# Nanobody design against a bacterial putative zinc ribbon domain-containing protein

Target, a putative zinc ribbon domain-containing protein from bacteria: MDTKICQSCAMPMEDVSLMGTNLDGSKNEDYCTYCFQKGEFTSEVTMEEMIEICVPHMVQGGMEESEARKYISNILPTLKAWKDK

Starting nanobody (both chains are numbered sequentially): QVQLVESGGGLVQAGGSLTLSCVASGRTSSIGAMGWFRQAPGKEREFVAAIIWKNGITNYADSVKGRFTISRDDAKNTVYLQMNSLKPEETAVYYCAAMYSWLGWDNEDFYYYWGQGTQVTVSS

Predicted complex (target, then binder):
Amino acid sequence: MDTKICQSCAMPMEDVSLMGTNLDGSKNEDYCTYCFQKGEFTSEVTMEEMIEICVPHMVQGGMEESEARKYISNILPTLKAWKDK
Amino acid sequence: QVQLVESGGGLVQAGGSLTLSCVASGRTSSIGAMGWFRQAPGKEREFVAAIIWKNGITNYADSVKGRFTISRDDAKNTVYLQMNSLKPEETAVYYCAAMYSWLGWDNEDFYYYWGQGTQVTVSS
């Protein structure tokens, strides 16, 4: 199975516990639990702010900061939360 | 462009109670979670409690569970820390902090905005 990525923050959702929740408590397959709970986003951030959320986590995972920043800056505009914006 | 101002610190006897407040201003809609951290003299700053801004789900350090309560008033953009049964080792500067998400909300490295801190002193 292909791992789904959060359409807001690009985090891999490797198991169901990382998936966000709809208003009725069912799992949301588009957005992760950190971005989407009970049918709504957990915060109203710009794409630039989302980059600042993501980069530190990618660096903690072993990626060099400039590589992390380049990667996330390229992928966010393609995601559902950000495209057409 | 979020500003945080703590208040409510002071001197209290062991076993006593104290309520801290933190008022957020500026671009507060960007806040995903708010937390409290504390730093005792000569020690590293440590996590105390956090709350997801929109839904009120909370997280506590093991050392304070059952004694401390974090809560929020979104109309006032304010987070509270109710501290009960205080111990002398909880003497510290308490900091309010805010982050855009809640991933890693027990880790100070993911908090972007910080208050100036408020001193809490618990006498034996």

All structures and outcomes described here are computed predictions, not experimental measurements.

Variant 1. The substitution L103→Q changed a leucine in the nanobody's CDR3 that packed against the target's Y34 and H57 and made a backbone hydrogen bond to H57. Predicted affinity rose, and this variant became the template. Glutamine still lay against both rings, although the backbone hydrogen bond was gone. Its amide may suit the polar groups of tyrosine and histidine, but no new contact accounted for the gain.

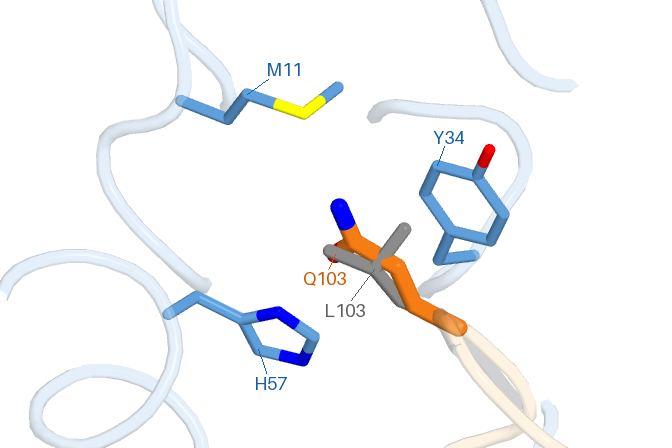
L103→Q, with the old side chain in gray, the new one in orange and the target's M11, Y34 and H57 in blue. These views use one predicted model apiece and draw its polar contacts as dashes; some don't hold up in repeat predictions, and the text doesn't count them.

Variant 2. S30→W put a large aromatic side chain into CDR1, where serine only grazed the target's S43, E44, V45 and E49. Computed binding went down sharply, and the template was kept. The variant could not be placed on the target with confidence. The serine's light contacts may have reflected a narrow gap, with too little room for an indole ring.

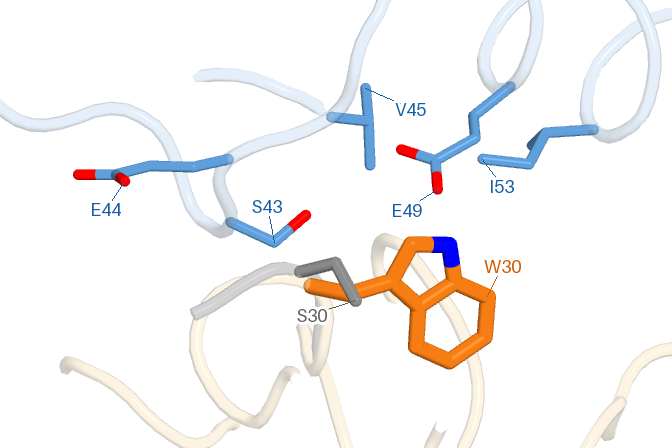
S30→W beside the target's S43, E44, V45, E49 and I53.

Variant 3. In CDR3, S101 rested against the target's I53. Replacing it with valine, S101→V, was predicted to diminish binding greatly and was not carried forward. No reliable complex emerged. Valine might seem a natural partner for isoleucine, but its branch close to the backbone, or the loss of a polar group, may have disturbed the fit of the loop.

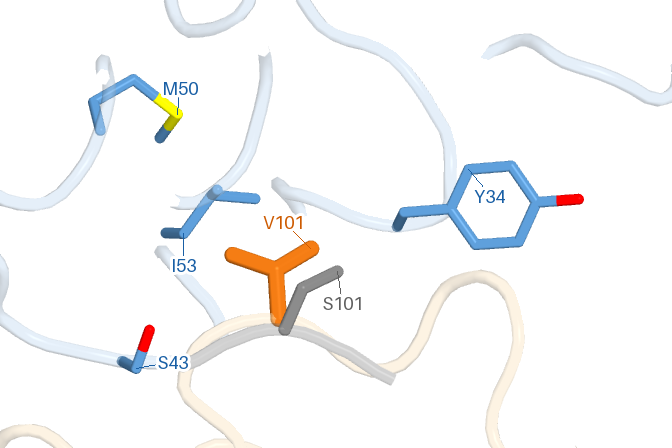
S101→V with the target's Y34, S43, M50 and I53.

Variant 4. S101→N replaced the same serine, next to the target's I53, with a somewhat larger polar residue. Predicted affinity was essentially unchanged, so serine stayed. Asparagine packed against the target's Y34 instead of I53, apparently an even trade. Since it is close to valine in size, shape or polarity probably mattered here as well as volume.

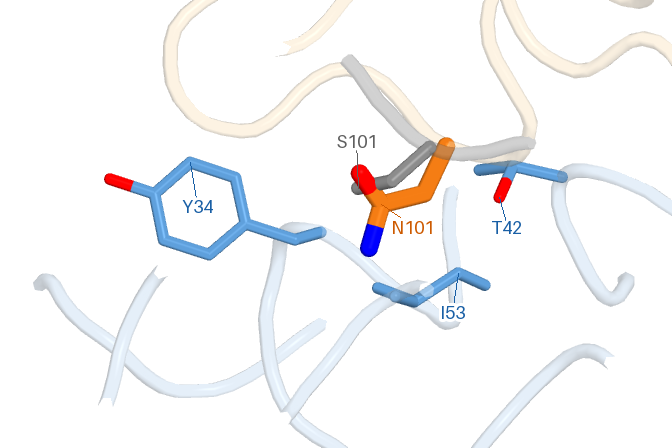
S101→N among the target's Y34, T42 and I53.

Variant 5. Q103→Y exchanged the template's glutamine, which lay against the target's Y34 and H57, for an aromatic residue. Predicted affinity fell steeply, and glutamine was retained. The position of the nanobody on the target became uncertain. A rigid ring may have been too bulky for a site that had accepted leucine and glutamine.

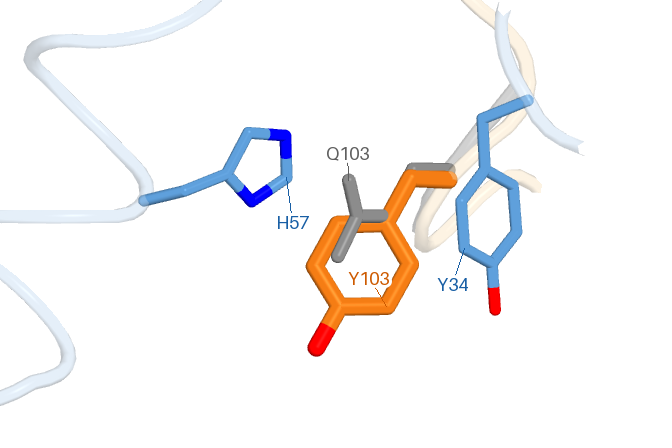
Q103→Y next to the target's Y34 and H57.

Variant 6. Y100→F and F110→I were made together in CDR3. Y100 packed against the target's V45, E49 and I53 and made a backbone hydrogen bond to S43, while F110 covered P56, H57 and Q60. The pair caused a large decrease in predicted affinity, and neither substitution was kept. There was no dependable bound structure to examine. Removing the polar group at 100 or the flat ring at 110 could have been responsible, but the effects could not be separated.

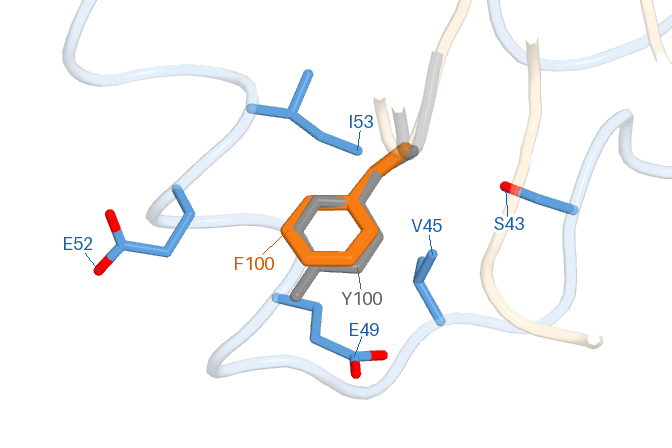
Y100→F, one of the paired substitutions, with the target's S43, V45, E49, E52 and I53.

Variant 7. S30→D added a negative charge at the CDR1 serine that brushed the target's S43, E44, V45 and E49. Computed binding went far down, and the template stood. No convincing binding mode was found. Repulsion from the target's E44 and E49 was a likely cause, and the result with tryptophan suggested that the site also had little spare room.

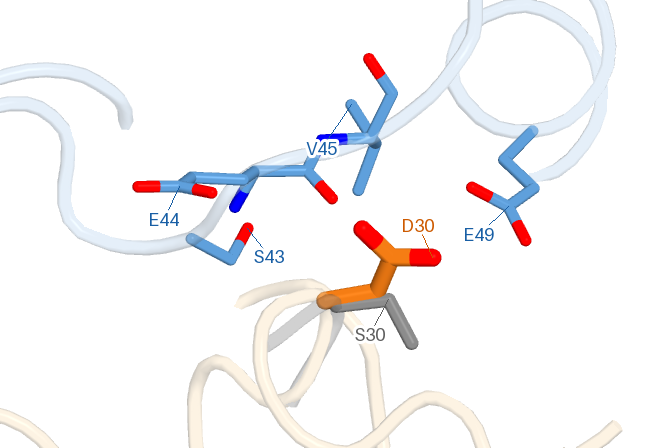
S30→D laid onto the template's pose, near the target's S43, E44, V45 and E49.

Variant 8. W102→N removed a CDR3 tryptophan that packed against the target's T33, Y34 and Q37 and formed a hydrogen bond with the backbone of T33. The substitution was predicted to diminish binding severely and was dropped. The model no longer settled on a trustworthy complex. Asparagine can donate a hydrogen bond, but it probably could not match the reach or the broad packing surface of the indole.

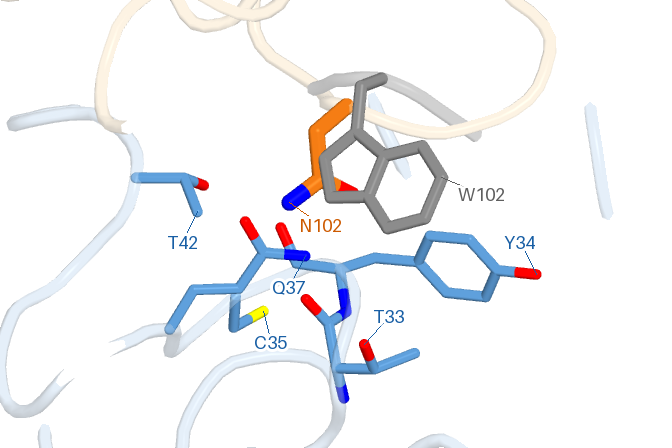
W102→N laid onto the template's pose, with the target's T33, Y34, C35, Q37 and T42.

Variant 9. S101→R introduced a long, positively charged side chain where serine touched the target's I53. Predicted affinity decreased markedly, and serine again remained. The variant had no well-defined position on the target. Arginine was probably too long for the space near I53 and Y34, neither of which could balance its charge.

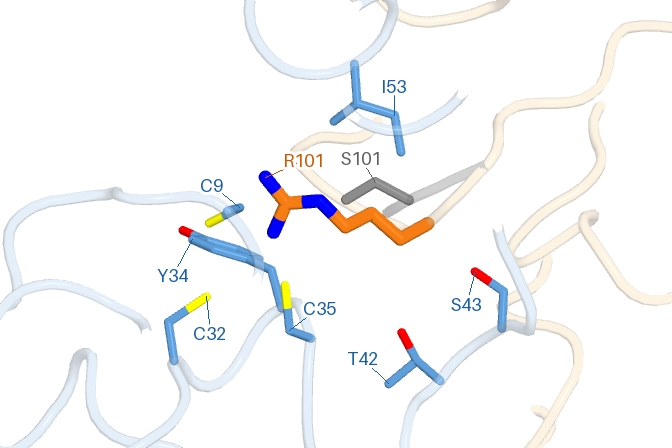
S101→R with the target's C9, C32, Y34, C35, T42, S43 and I53.

Variant 10. Q103→N shortened by one carbon the side chain that rested on the target's Y34 and H57. Computed binding held about level, and the template did not change. Asparagine kept the packing and restored the backbone hydrogen bond to H57, while the nanobody's W102 gained a hydrogen bond to the backbone of Y34. The added bonds brought no clear benefit, and either amide appeared to suit the site.

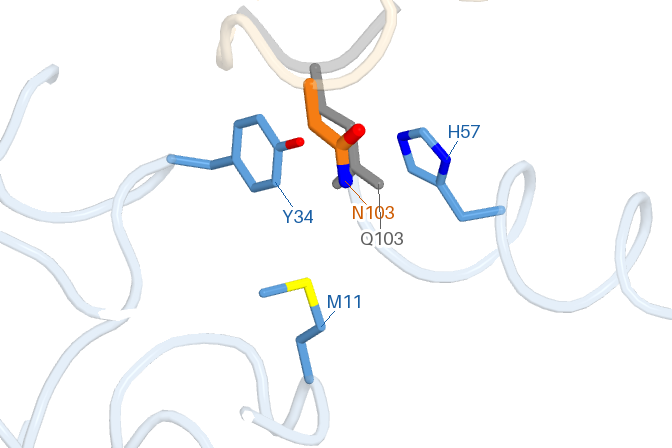
Q103→N beside the target's M11, Y34 and H57.

Variant 11. N107→S altered a CDR3 asparagine that had only marginal contact with the target's Q60. Predicted affinity stayed much the same, and the substitution was not adopted. Serine made no lasting contact with the target, although the nanobody's Q103 regained its backbone hydrogen bond to H57. Position 107 seemed to lie at the edge of the interface and to contribute little.

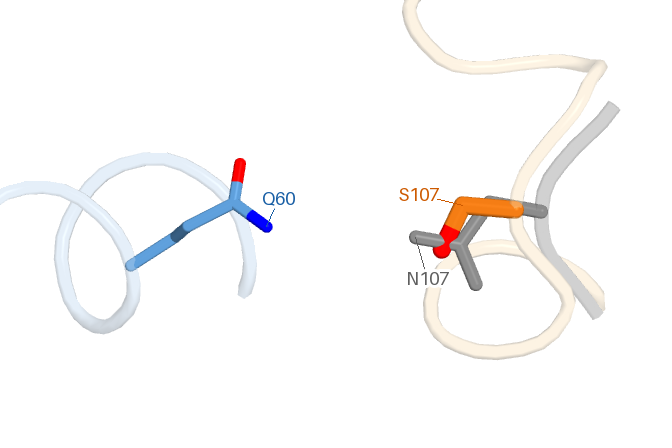
N107→S and the target's Q60.

Variant 12. Y100→H and F110→Y were introduced together. The template's Y100 lay against the target's V45, E49 and I53, with a backbone hydrogen bond to S43, and F110 lay against P56, H57 and Q60. Computed binding went up, and the variant became the template. H100 preserved the tyrosine's contacts. Y110 still packed against P56 and H57 and now formed a hydrogen bond with Q60, and the nanobody's W102 added one to the backbone of Y34. Unlike variant 6, this pair left a ring with a polar group at both positions, which may suit these partly polar surfaces. Neither substitution could be credited on its own.

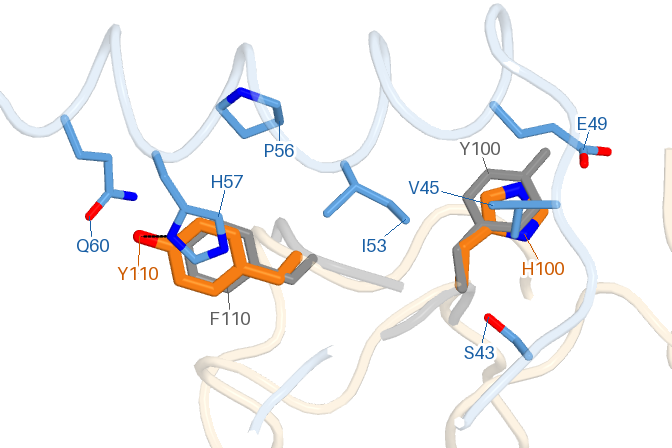
Y100→H and F110→Y with the target's S43, V45, E49, I53, P56, H57 and Q60.

Variant 13. In CDR2, I52→M replaced an isoleucine that just reached the target's Q37. There was no appreciable change in predicted affinity, so isoleucine was kept. Methionine lightly touched Q37 and T42, while the nanobody's W102 lost its packing against Q37. The position appeared peripheral enough to accept either hydrophobic side chain.

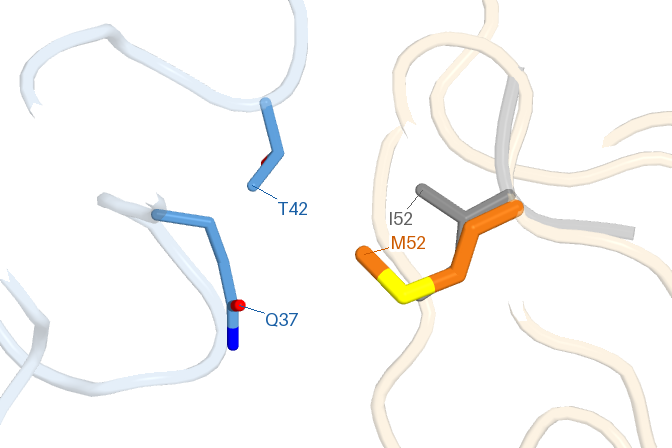
I52→M near the target's Q37 and T42.

Variant 14. I31→K placed a positive charge in CDR1, at an isoleucine in slight contact with the target's T42 and S43. Predicted affinity fell a long way, and the template was retained. No credible complex was obtained, even with the target's acidic E44 and E49 nearby. The isoleucine's sparse contacts did not explain so large a loss, though it may have helped hold the nanobody's own loops in shape.

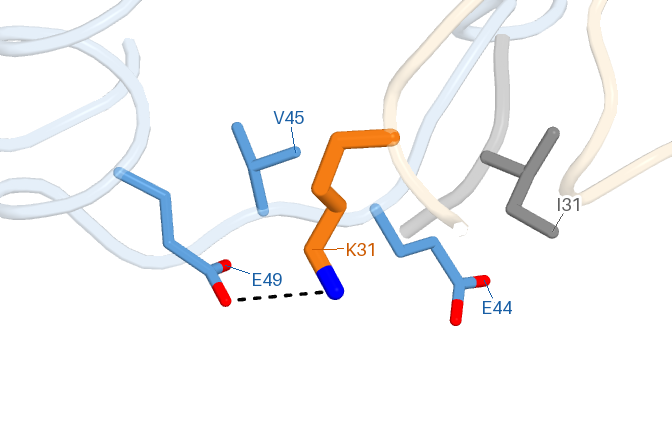
I31→K with the target's E44, V45 and E49.

Variant 15. Y110→K replaced the tyrosine that packed against the target's P56 and H57 and formed a hydrogen bond with Q60. Computed binding went down, and tyrosine stayed in the template. Lysine kept the contact with H57 and a hydrogen bond to Q60 but lost the packing against P56. Aromatic rings pack well against proline, so the loss of that flat face was the likely cost.

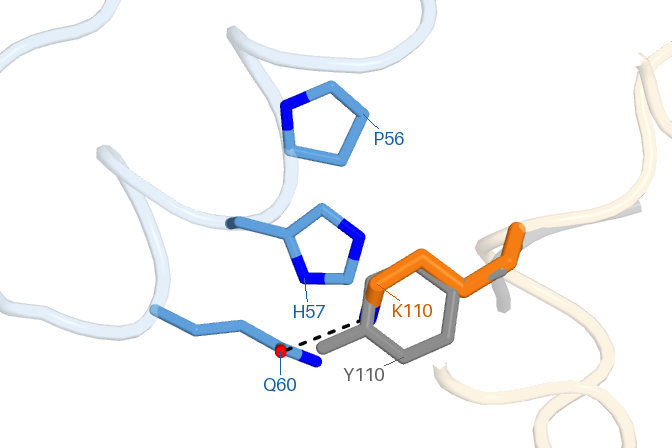
Y110→K beside the target's P56, H57 and Q60.

Variant 16. Y112→L changed a CDR3 tyrosine that, in the current template, packed against the target's E52 and I53 and formed hydrogen bonds with the backbone of both. The substitution was predicted to boost binding, and this variant became the template. Leucine made only faint contact with E52, so the contacts did not explain the gain. The smaller side chain may have let the rest of CDR3 sit more comfortably against the helix.

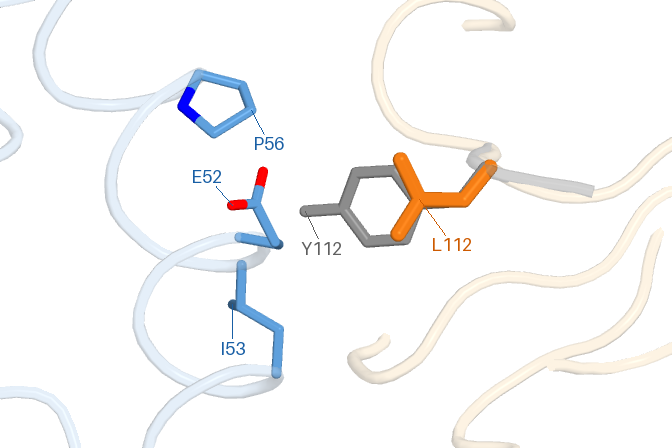
Y112→L with the target's E52, I53 and P56.

Variant 17. Q103→P put proline in place of the glutamine lying against the target's Y34 and H57. Predicted affinity decreased drastically, and the substitution was discarded. The nanobody could no longer be positioned reliably. Proline restricts the backbone and lacks an NH group, so it may have distorted the loop right beside W102.

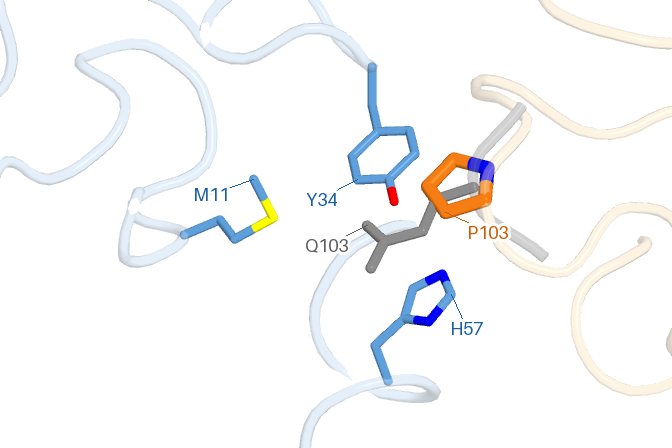
Q103→P next to the target's M11, Y34 and H57.

The best design was variant 16, which carried Y100→H, L103→Q, F110→Y and Y112→L. Its predicted affinity was far higher than that of the starting nanobody, and its interface was modelled with confidence.

Final sequence: QVQLVESGGGLVQAGGSLTLSCVASGRTSSIGAMGWFRQAPGKEREFVAAIIWKNGITNYADSVKGRFTISRDDAKNTVYLQMNSLKPEETAVYYCAAMHSWQGWDNEDYYLYWGQGTQVTVSS

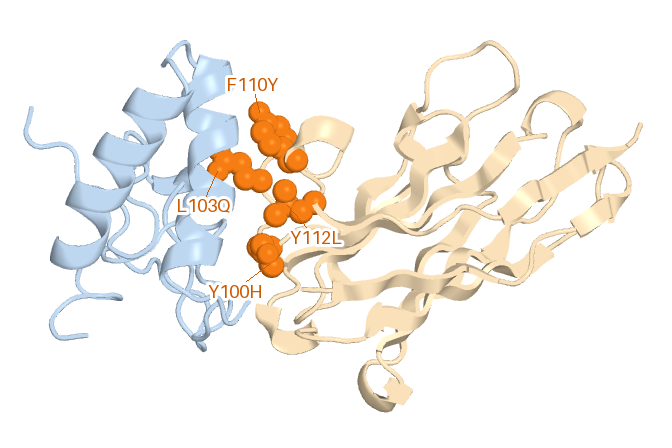
The whole final complex, with the target in pale blue, the nanobody in pale orange and the side chains that differ from the start as orange spheres.

Against this target, the predictions favored an interface built around CDR3, with a large aromatic residue at 102. In the final model, W102 packed against the target's T33, Y34, Q37 and T42 and formed hydrogen bonds with the backbone of T33 and Y34. Rings bearing polar groups were favored at 100, against the target's V45, E49 and I53, and at 110, against P56 and H57, although histidine and tyrosine were only introduced as a pair. The hydrogen bond from Y110 to the target's Q60 did not persist in the final model, which suggested that packing mattered more there. Position 101 suited a small polar residue, position 103 an amide against the target's Y34 and H57, and position 112 leucine over tyrosine.

CDR1 and CDR2 supplied polar contacts through residues that were never varied. The nanobody's R27 formed a salt bridge with the target's E49, and both R27 and S29 made hydrogen bonds to the backbone of E44. K54 bonded to the backbone of F41, packed against T42 and formed a salt bridge with E44, while N55 made a hydrogen bond to Q37.

The predictions favored keeping S30 and I31 despite their light contacts, whereas nanobody positions 52 and 107 tolerated conservative substitutions. They argued against bulk or negative charge at 30, lysine at 31 or 110, valine or arginine at 101, asparagine at 102, tyrosine or proline at 103, and phenylalanine at 100 combined with isoleucine at 110.